# A helical minibinder against a haloarchaeal repressor homolog

An arginine projects from a helix of the target, offering a binder both a positive charge and a long, flat side chain to lean against. The protein that carries it is a homolog of the phage PhiH1 repressor from Halobacterium salinarum, and its designed partner was an 86-residue minibinder.

Target sequence: MVREHSAWLRALDERLLEHLHEAGESNPMLMAEHPRFEEVGISSGQIRERCLQLADAGLAGMTGKGWFDVTTWGQQYLDVKVDSRHQPRRVL

Starting binder sequence: SNLEKEAKKAEIEQIIEEFLADLEWALKQEGVSDEEIERLYQEGKAFANEVRDTLGELLTPAEIYDTLADYLKGVLKVVRAEAAAQ

All structures and effects on binding described here were computed from models of the interface, and none was measured.

The arginine, target R48, formed salt bridges with E11 and E18 on the binder's first helix and rested against binder I15. Farther along that helix, F19 and D22 met target M29, D22 hydrogen-bonded to target W67, and W25 lay against target L30 and W67. The binder's third helix contributed A62, Y65, D66, A69 and K73. Each variant was made from the running best, initially this starting design, and compared with it. All mutations refer to the binder.

## Y65M

Y65M on the target: probable severe impairment. The tyrosine on the third helix had nestled among target P28, M29, S44, G45 and R48, whereas the methionine variant could not be placed reliably on the target. Methionine is hydrophobic but narrow and flexible, so the result suggested that this spot needed a broad, rigid ring. The starting design was kept.

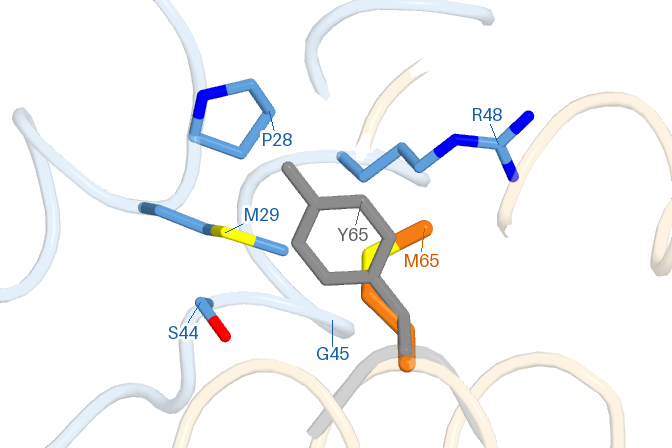
Y65M overlaid on the earlier pose near target P28, M29, S44, G45 and R48, with the old side chain gray, the new one orange and target residues blue. Here and below, any dashes link polar atoms that lie close in one sampled model; only those that persist from model to model count as bonds in the text.

## I15R + E17T

The predicted effect of I15R + E17T was much weaker binding. Binder I15 had given target R48 a nonpolar surface, while E17 only grazed target K65. The variant had no dependable binding mode and was dropped. An arginine placed beside R48 may have repelled it, although the threonine, a poor helix former, could also have contributed.

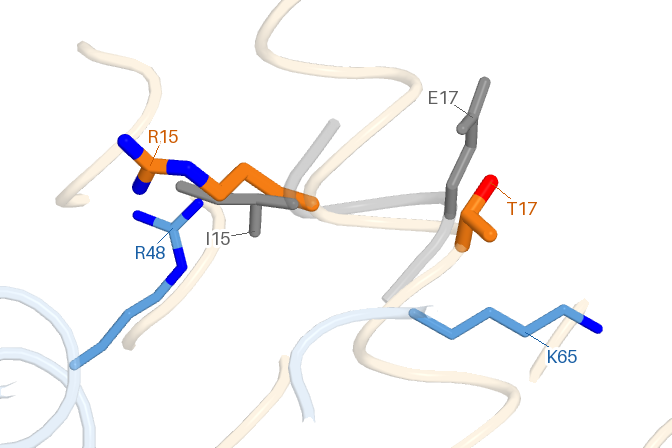
I15R + E17T, with target R48 and K65.

## E18F + D66L

E18F + D66L raised a flag for a large loss of predicted affinity. Binder E18 had paired with target R48 and touched K65 and G66. On the third helix, D66 had hydrogen-bonded to target S43 and S44, and to the backbone of S44 and G45. Neither hydrophobic replacement can make such bonds, which plausibly explained why the model found no convincing complex. Neither was retained.

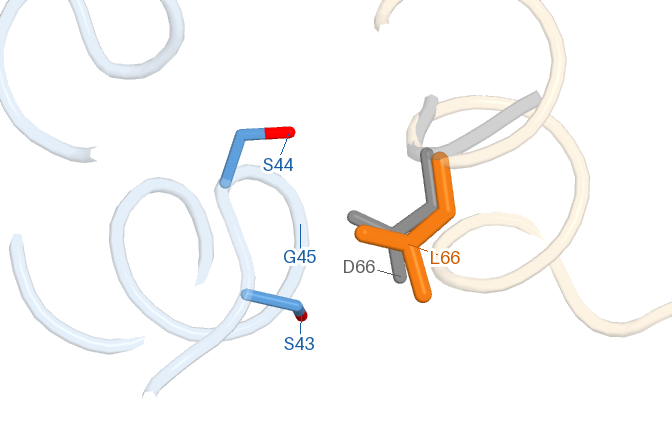
D66L overlaid on the earlier pose, with target S43, S44 and G45.

## I15K + F19L

Following I15K + F19L, the complex was predicted to be far less stable. Lysine brought a positive charge where isoleucine had touched target R48, and leucine removed the binder ring that had lain against target M29. Methionine often associates favorably with aromatic rings, so either mutation could have hurt. The binder's position became uncertain, and the pair was discarded.

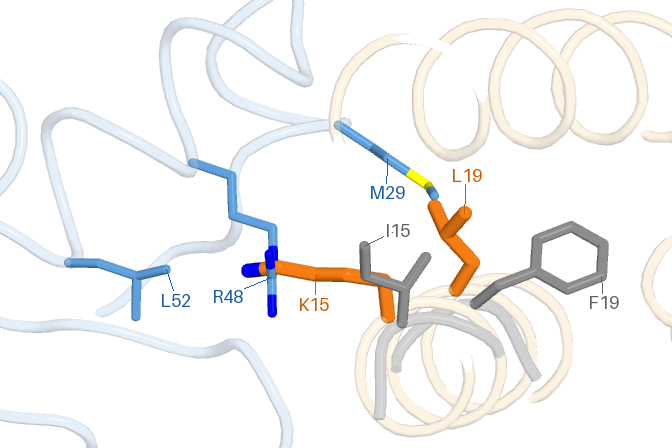
F19L + I15K overlaid on the earlier pose, with target M29, R48 and L52.

## E17R + E18K

For E17R + E18K, the prediction was a major impairment. Both acids on the binder's first helix became bases: one had brushed target K65, and the other had formed a salt bridge with target R48. No trustworthy pose emerged, as might be expected when attraction to a basic patch turns into repulsion. The running best was unchanged.

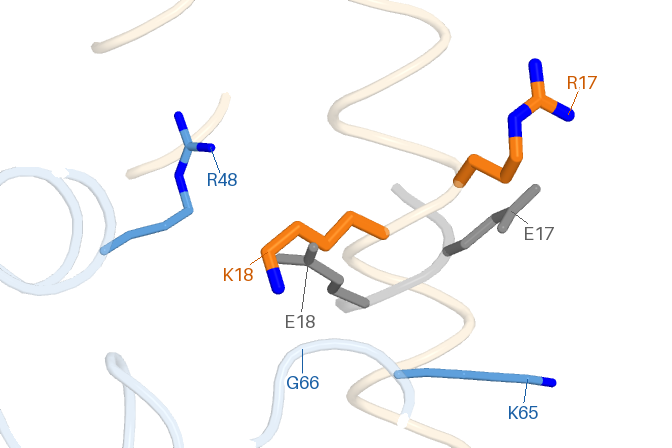
E18K + E17R, with target R48, K65 and G66.

## I15L + E18Q

With I15L + E18Q, binding was expected to become much weaker. Both mutations were conservative, but both altered partners of target R48: leucine shifted the branch point of binder I15, and glutamine removed the charge of E18. The variant failed to dock convincingly and was set aside. R48 may have required a precise fit, a full countercharge, or both.

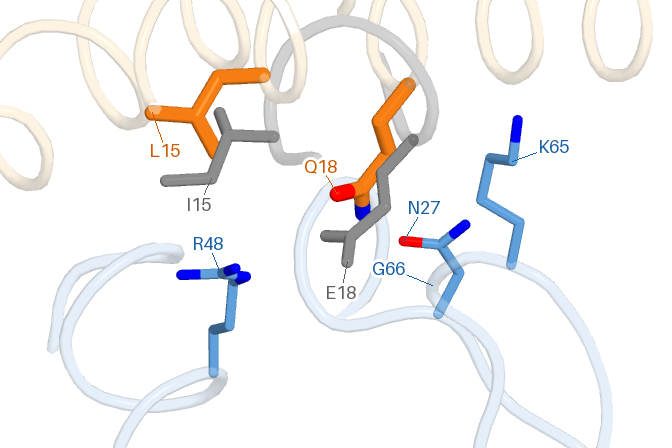
E18Q + I15L, with target N27, R48, K65 and G66.

## Q14L + E18F

Q14L + E18F was flagged for a steep drop in computed affinity. Binder Q14 had made only glancing contact with target R48, so the loss of the E18 salt bridge was the likelier cause, though it was not isolated. A phenyl ring can stack on arginine, but no reliable pose formed here to show it. The starting design stayed.

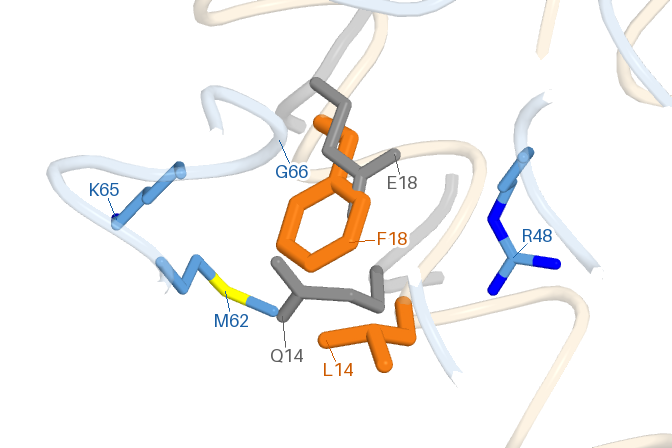
E18F + Q14L, with target R48, M62, K65 and G66.

## E18D + Y65H

After E18D + Y65H, the modelled complex was much less stable, and the binder's placement was unresolved. Aspartate kept the charge that had paired with target R48 but shortened its reach. Histidine put a smaller, more polar ring where tyrosine had spanned the surface from target M29 to R48. Reach or ring size may have mattered, and both mutations were dropped.

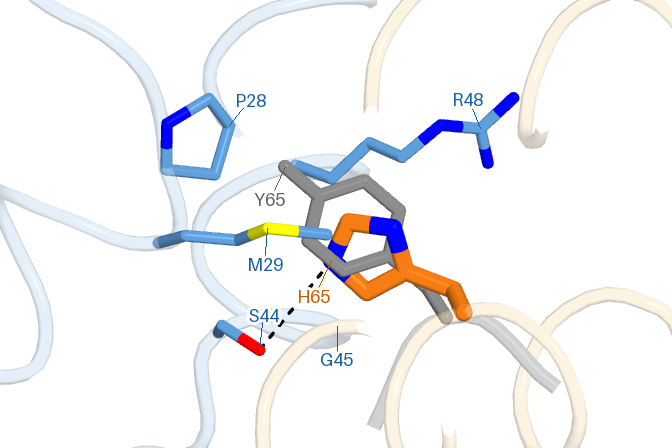
Y65H, with target P28, M29, S44, G45 and R48.

## E11S + F19E

E11S + F19E on the target: probable heavy impairment. Binder E11 had formed a salt bridge with target R48, whereas serine made no lasting contact. At position 19, glutamate scarcely reached target M29, which also slipped out of its packing with binder D22 and Y65. A new hydrogen bond from Y65 to the M29 backbone apparently did not compensate for loosening both regions. The variant was abandoned.

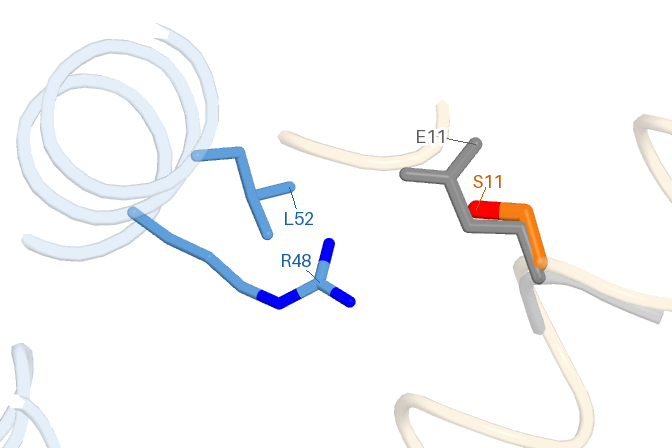
E11S, with target R48 and L52.

## D22E + V78T

The predicted effect of D22E + V78T was stronger binding. Binder D22 had touched target M29 and hydrogen-bonded to W67. The longer glutamate gave up that bond but lay against both target N27 and M29. Position 78, on the third helix, had no persistent target contact before or after. Added reach at position 22 was thus the more natural explanation, although unproven. Both mutations entered the running best.

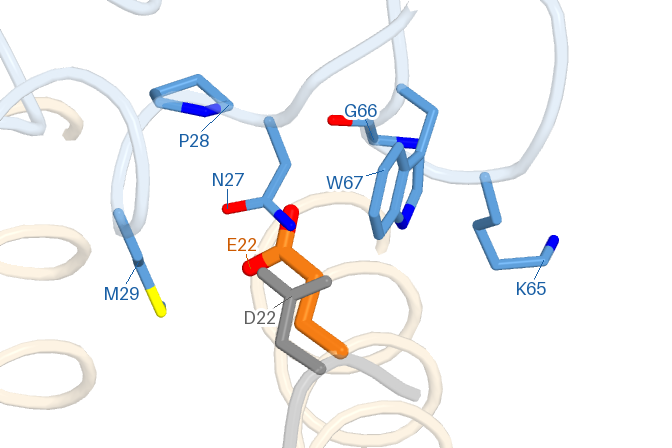
D22E, with target N27, P28, M29, K65, G66 and W67.

## D70N

D70N registered as a possible no-op for predicted affinity. Neither the aspartate nor the asparagine at this position on the binder's third helix engaged the target consistently, so the charge seemed to have little role in recognition. The mutation was not carried forward.

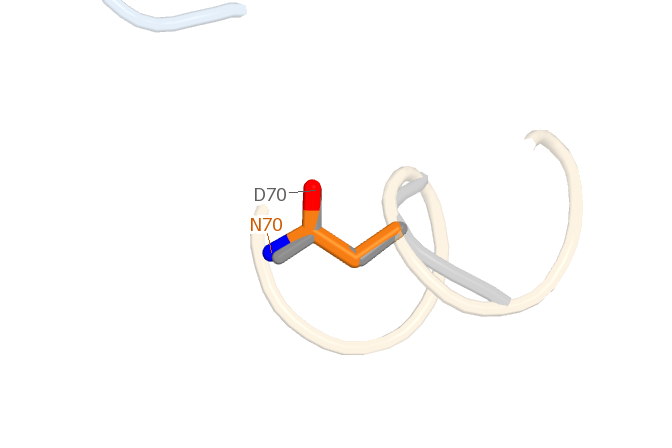
D70N, with no target residue near enough to be drawn.

## E17K + E18R

Following E17K + E18R, the computed complex was far less stable. The original glutamates had faced target K65 and R48, and the variant had no well-defined pose. This echoed E17R + E18K and suggested that the positive charge, whichever base carried it, was poorly suited to this patch. The running best stood.

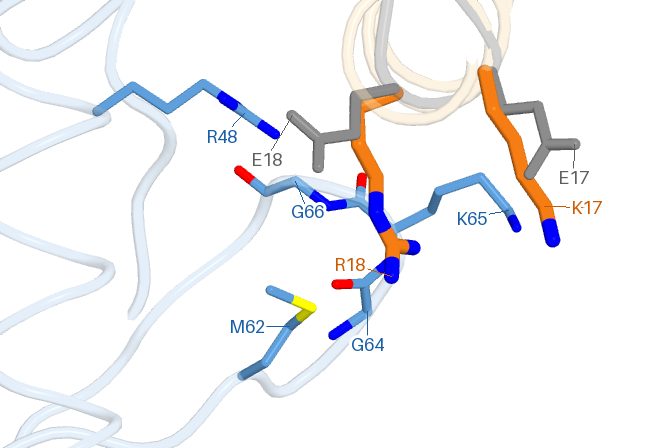
E18R + E17K overlaid on the earlier pose, with target R48, M62, G64, K65 and G66.

## A62E + Y65F

A62E + Y65F came out as a probable impairment. Binder A62 had fitted against target G45 and E49, while glutamate touched G45 and Q46 instead. Phenylalanine kept the same neighbors as Y65. A larger, acidic side chain near target E49 may have been unwelcome, but the missing tyrosine hydroxyl could not be excluded as a cause. Neither mutation was adopted.

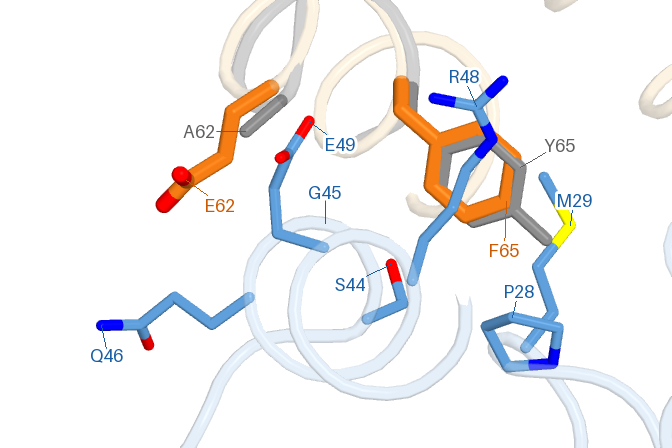
Y65F + A62E, with target P28, M29, S44, G45, Q46, R48 and E49.

## E50K

With E50K, binding was expected to be neither stronger nor weaker. This position on the binder's second helix stayed clear of the target with either side chain, which probably explained why a full charge reversal was tolerated. The running best kept E50.

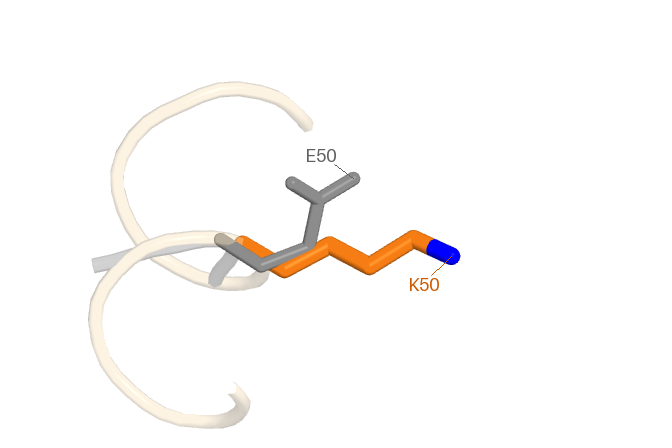
E50K, with no target residue within drawing range.

## E17P + E18Q

E17P + E18Q drew a flag for a large loss of modelled affinity. Proline still skimmed target K65, and glutamine preserved the contacts with target K65 and G66, but the salt bridge to R48 became a hydrogen bond. Proline also lacks the backbone NH that a helix needs. Weaker attraction, a strained first helix or both could have been responsible, and the variant was dropped.

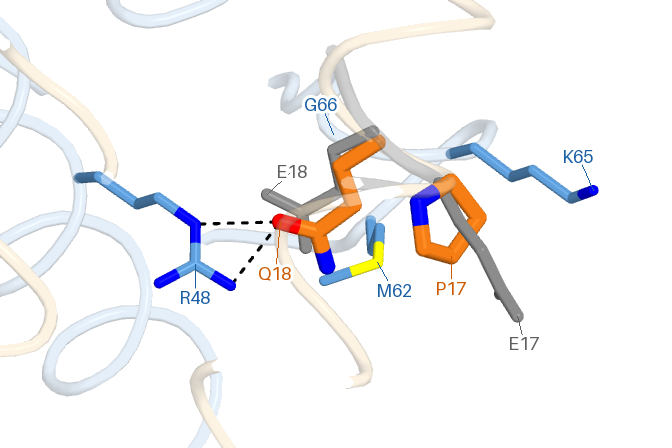
E18Q + E17P, with target R48, M62, K65 and G66.

## E22Q

After E22Q, the complex was predicted to be more stable. Glutamine kept the glutamate's contacts with target N27 and M29 and added a hydrogen bond to N27. An amide can both donate and accept hydrogen bonds, and it probably cost less than a charge to bury beside methionine. This lone mutation earned the credit and joined the running best.

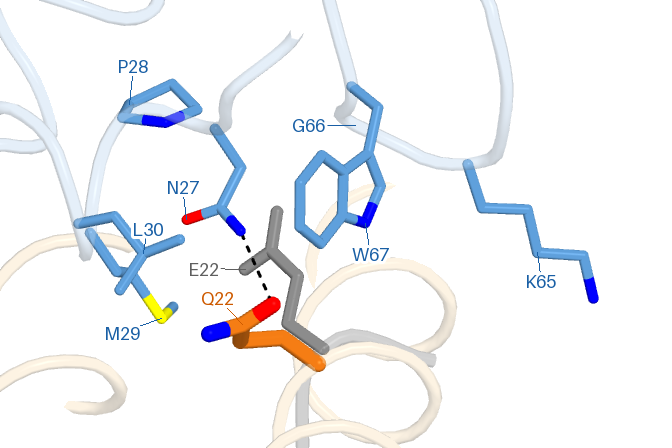
E22Q, with target N27, P28, M29, L30, K65, G66 and W67.

## Q22F + F47Y

Q22F + F47Y on the target: probable improvement. Phenylalanine surrendered the hydrogen bond to target N27 but kept contact with N27 and M29 and extended to L30 and W67. Binder Y65 meanwhile gained a hydrogen bond to N27. Position 47, on the second helix, had no stable target contact in either form. Fuller coverage of the hydrophobic patch was the likelier cause, though it was not tested alone. Both mutations were kept.

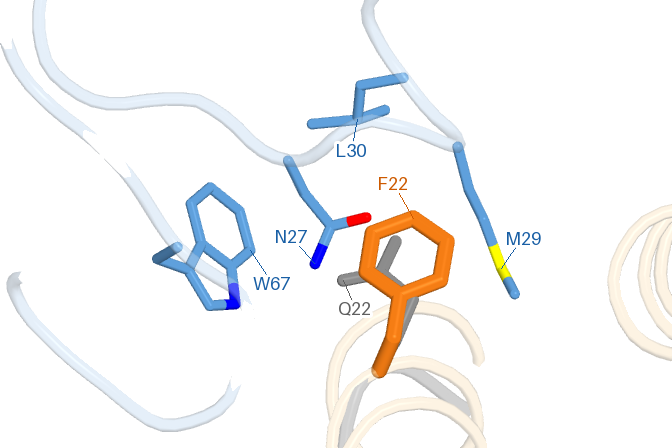
Q22F, with target N27, M29, L30 and W67.

## What the target wanted from a binder

The best design overall differed from the start by D22F + F47Y + V78T. It was predicted to bind far better, with a confidently modelled interface.

Final binder sequence: SNLEKEAKKAEIEQIIEEFLAFLEWALKQEGVSDEEIERLYQEGKAYANEVRDTLGELLTPAEIYDTLADYLKGVLKTVRAEAAAQ

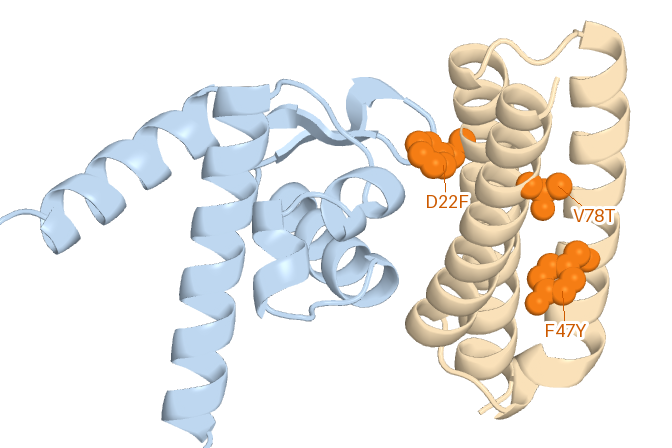
The final complex, with the target pale blue, the binder pale orange and side chains that differ from the start as orange spheres.

Around target R48, the predictions favored glutamates at binder positions 11 and 18 with isoleucine at 15, even though E11 ended up near the like-charged target E49. Every variant that altered E18 fared much worse, although each also carried another mutation.

Across target M29, L30 and W67, they favored an aromatic surface made of binder F19, F22 and W25. Position 22 was the most adaptable contact, appearing to benefit from added reach, loss of charge and finally a ring. On the binder's third helix, the preferred design had tyrosine at 65 to span the site and hydrogen-bond to target N27, aspartate at 66 for target S43 to G45, and a small alanine at 62. Binder A69 and K73 also touched target M29 and E33, respectively, but were never varied.

The predictions argued against bases facing target R48 and K65, proline within the first helix, and loss of the large rings at binder positions 19 and 65. Of these warnings, only that for Y65 rested on a single mutation. Changing charge away from the interface, at binder positions 50 and 70, offered no predicted benefit.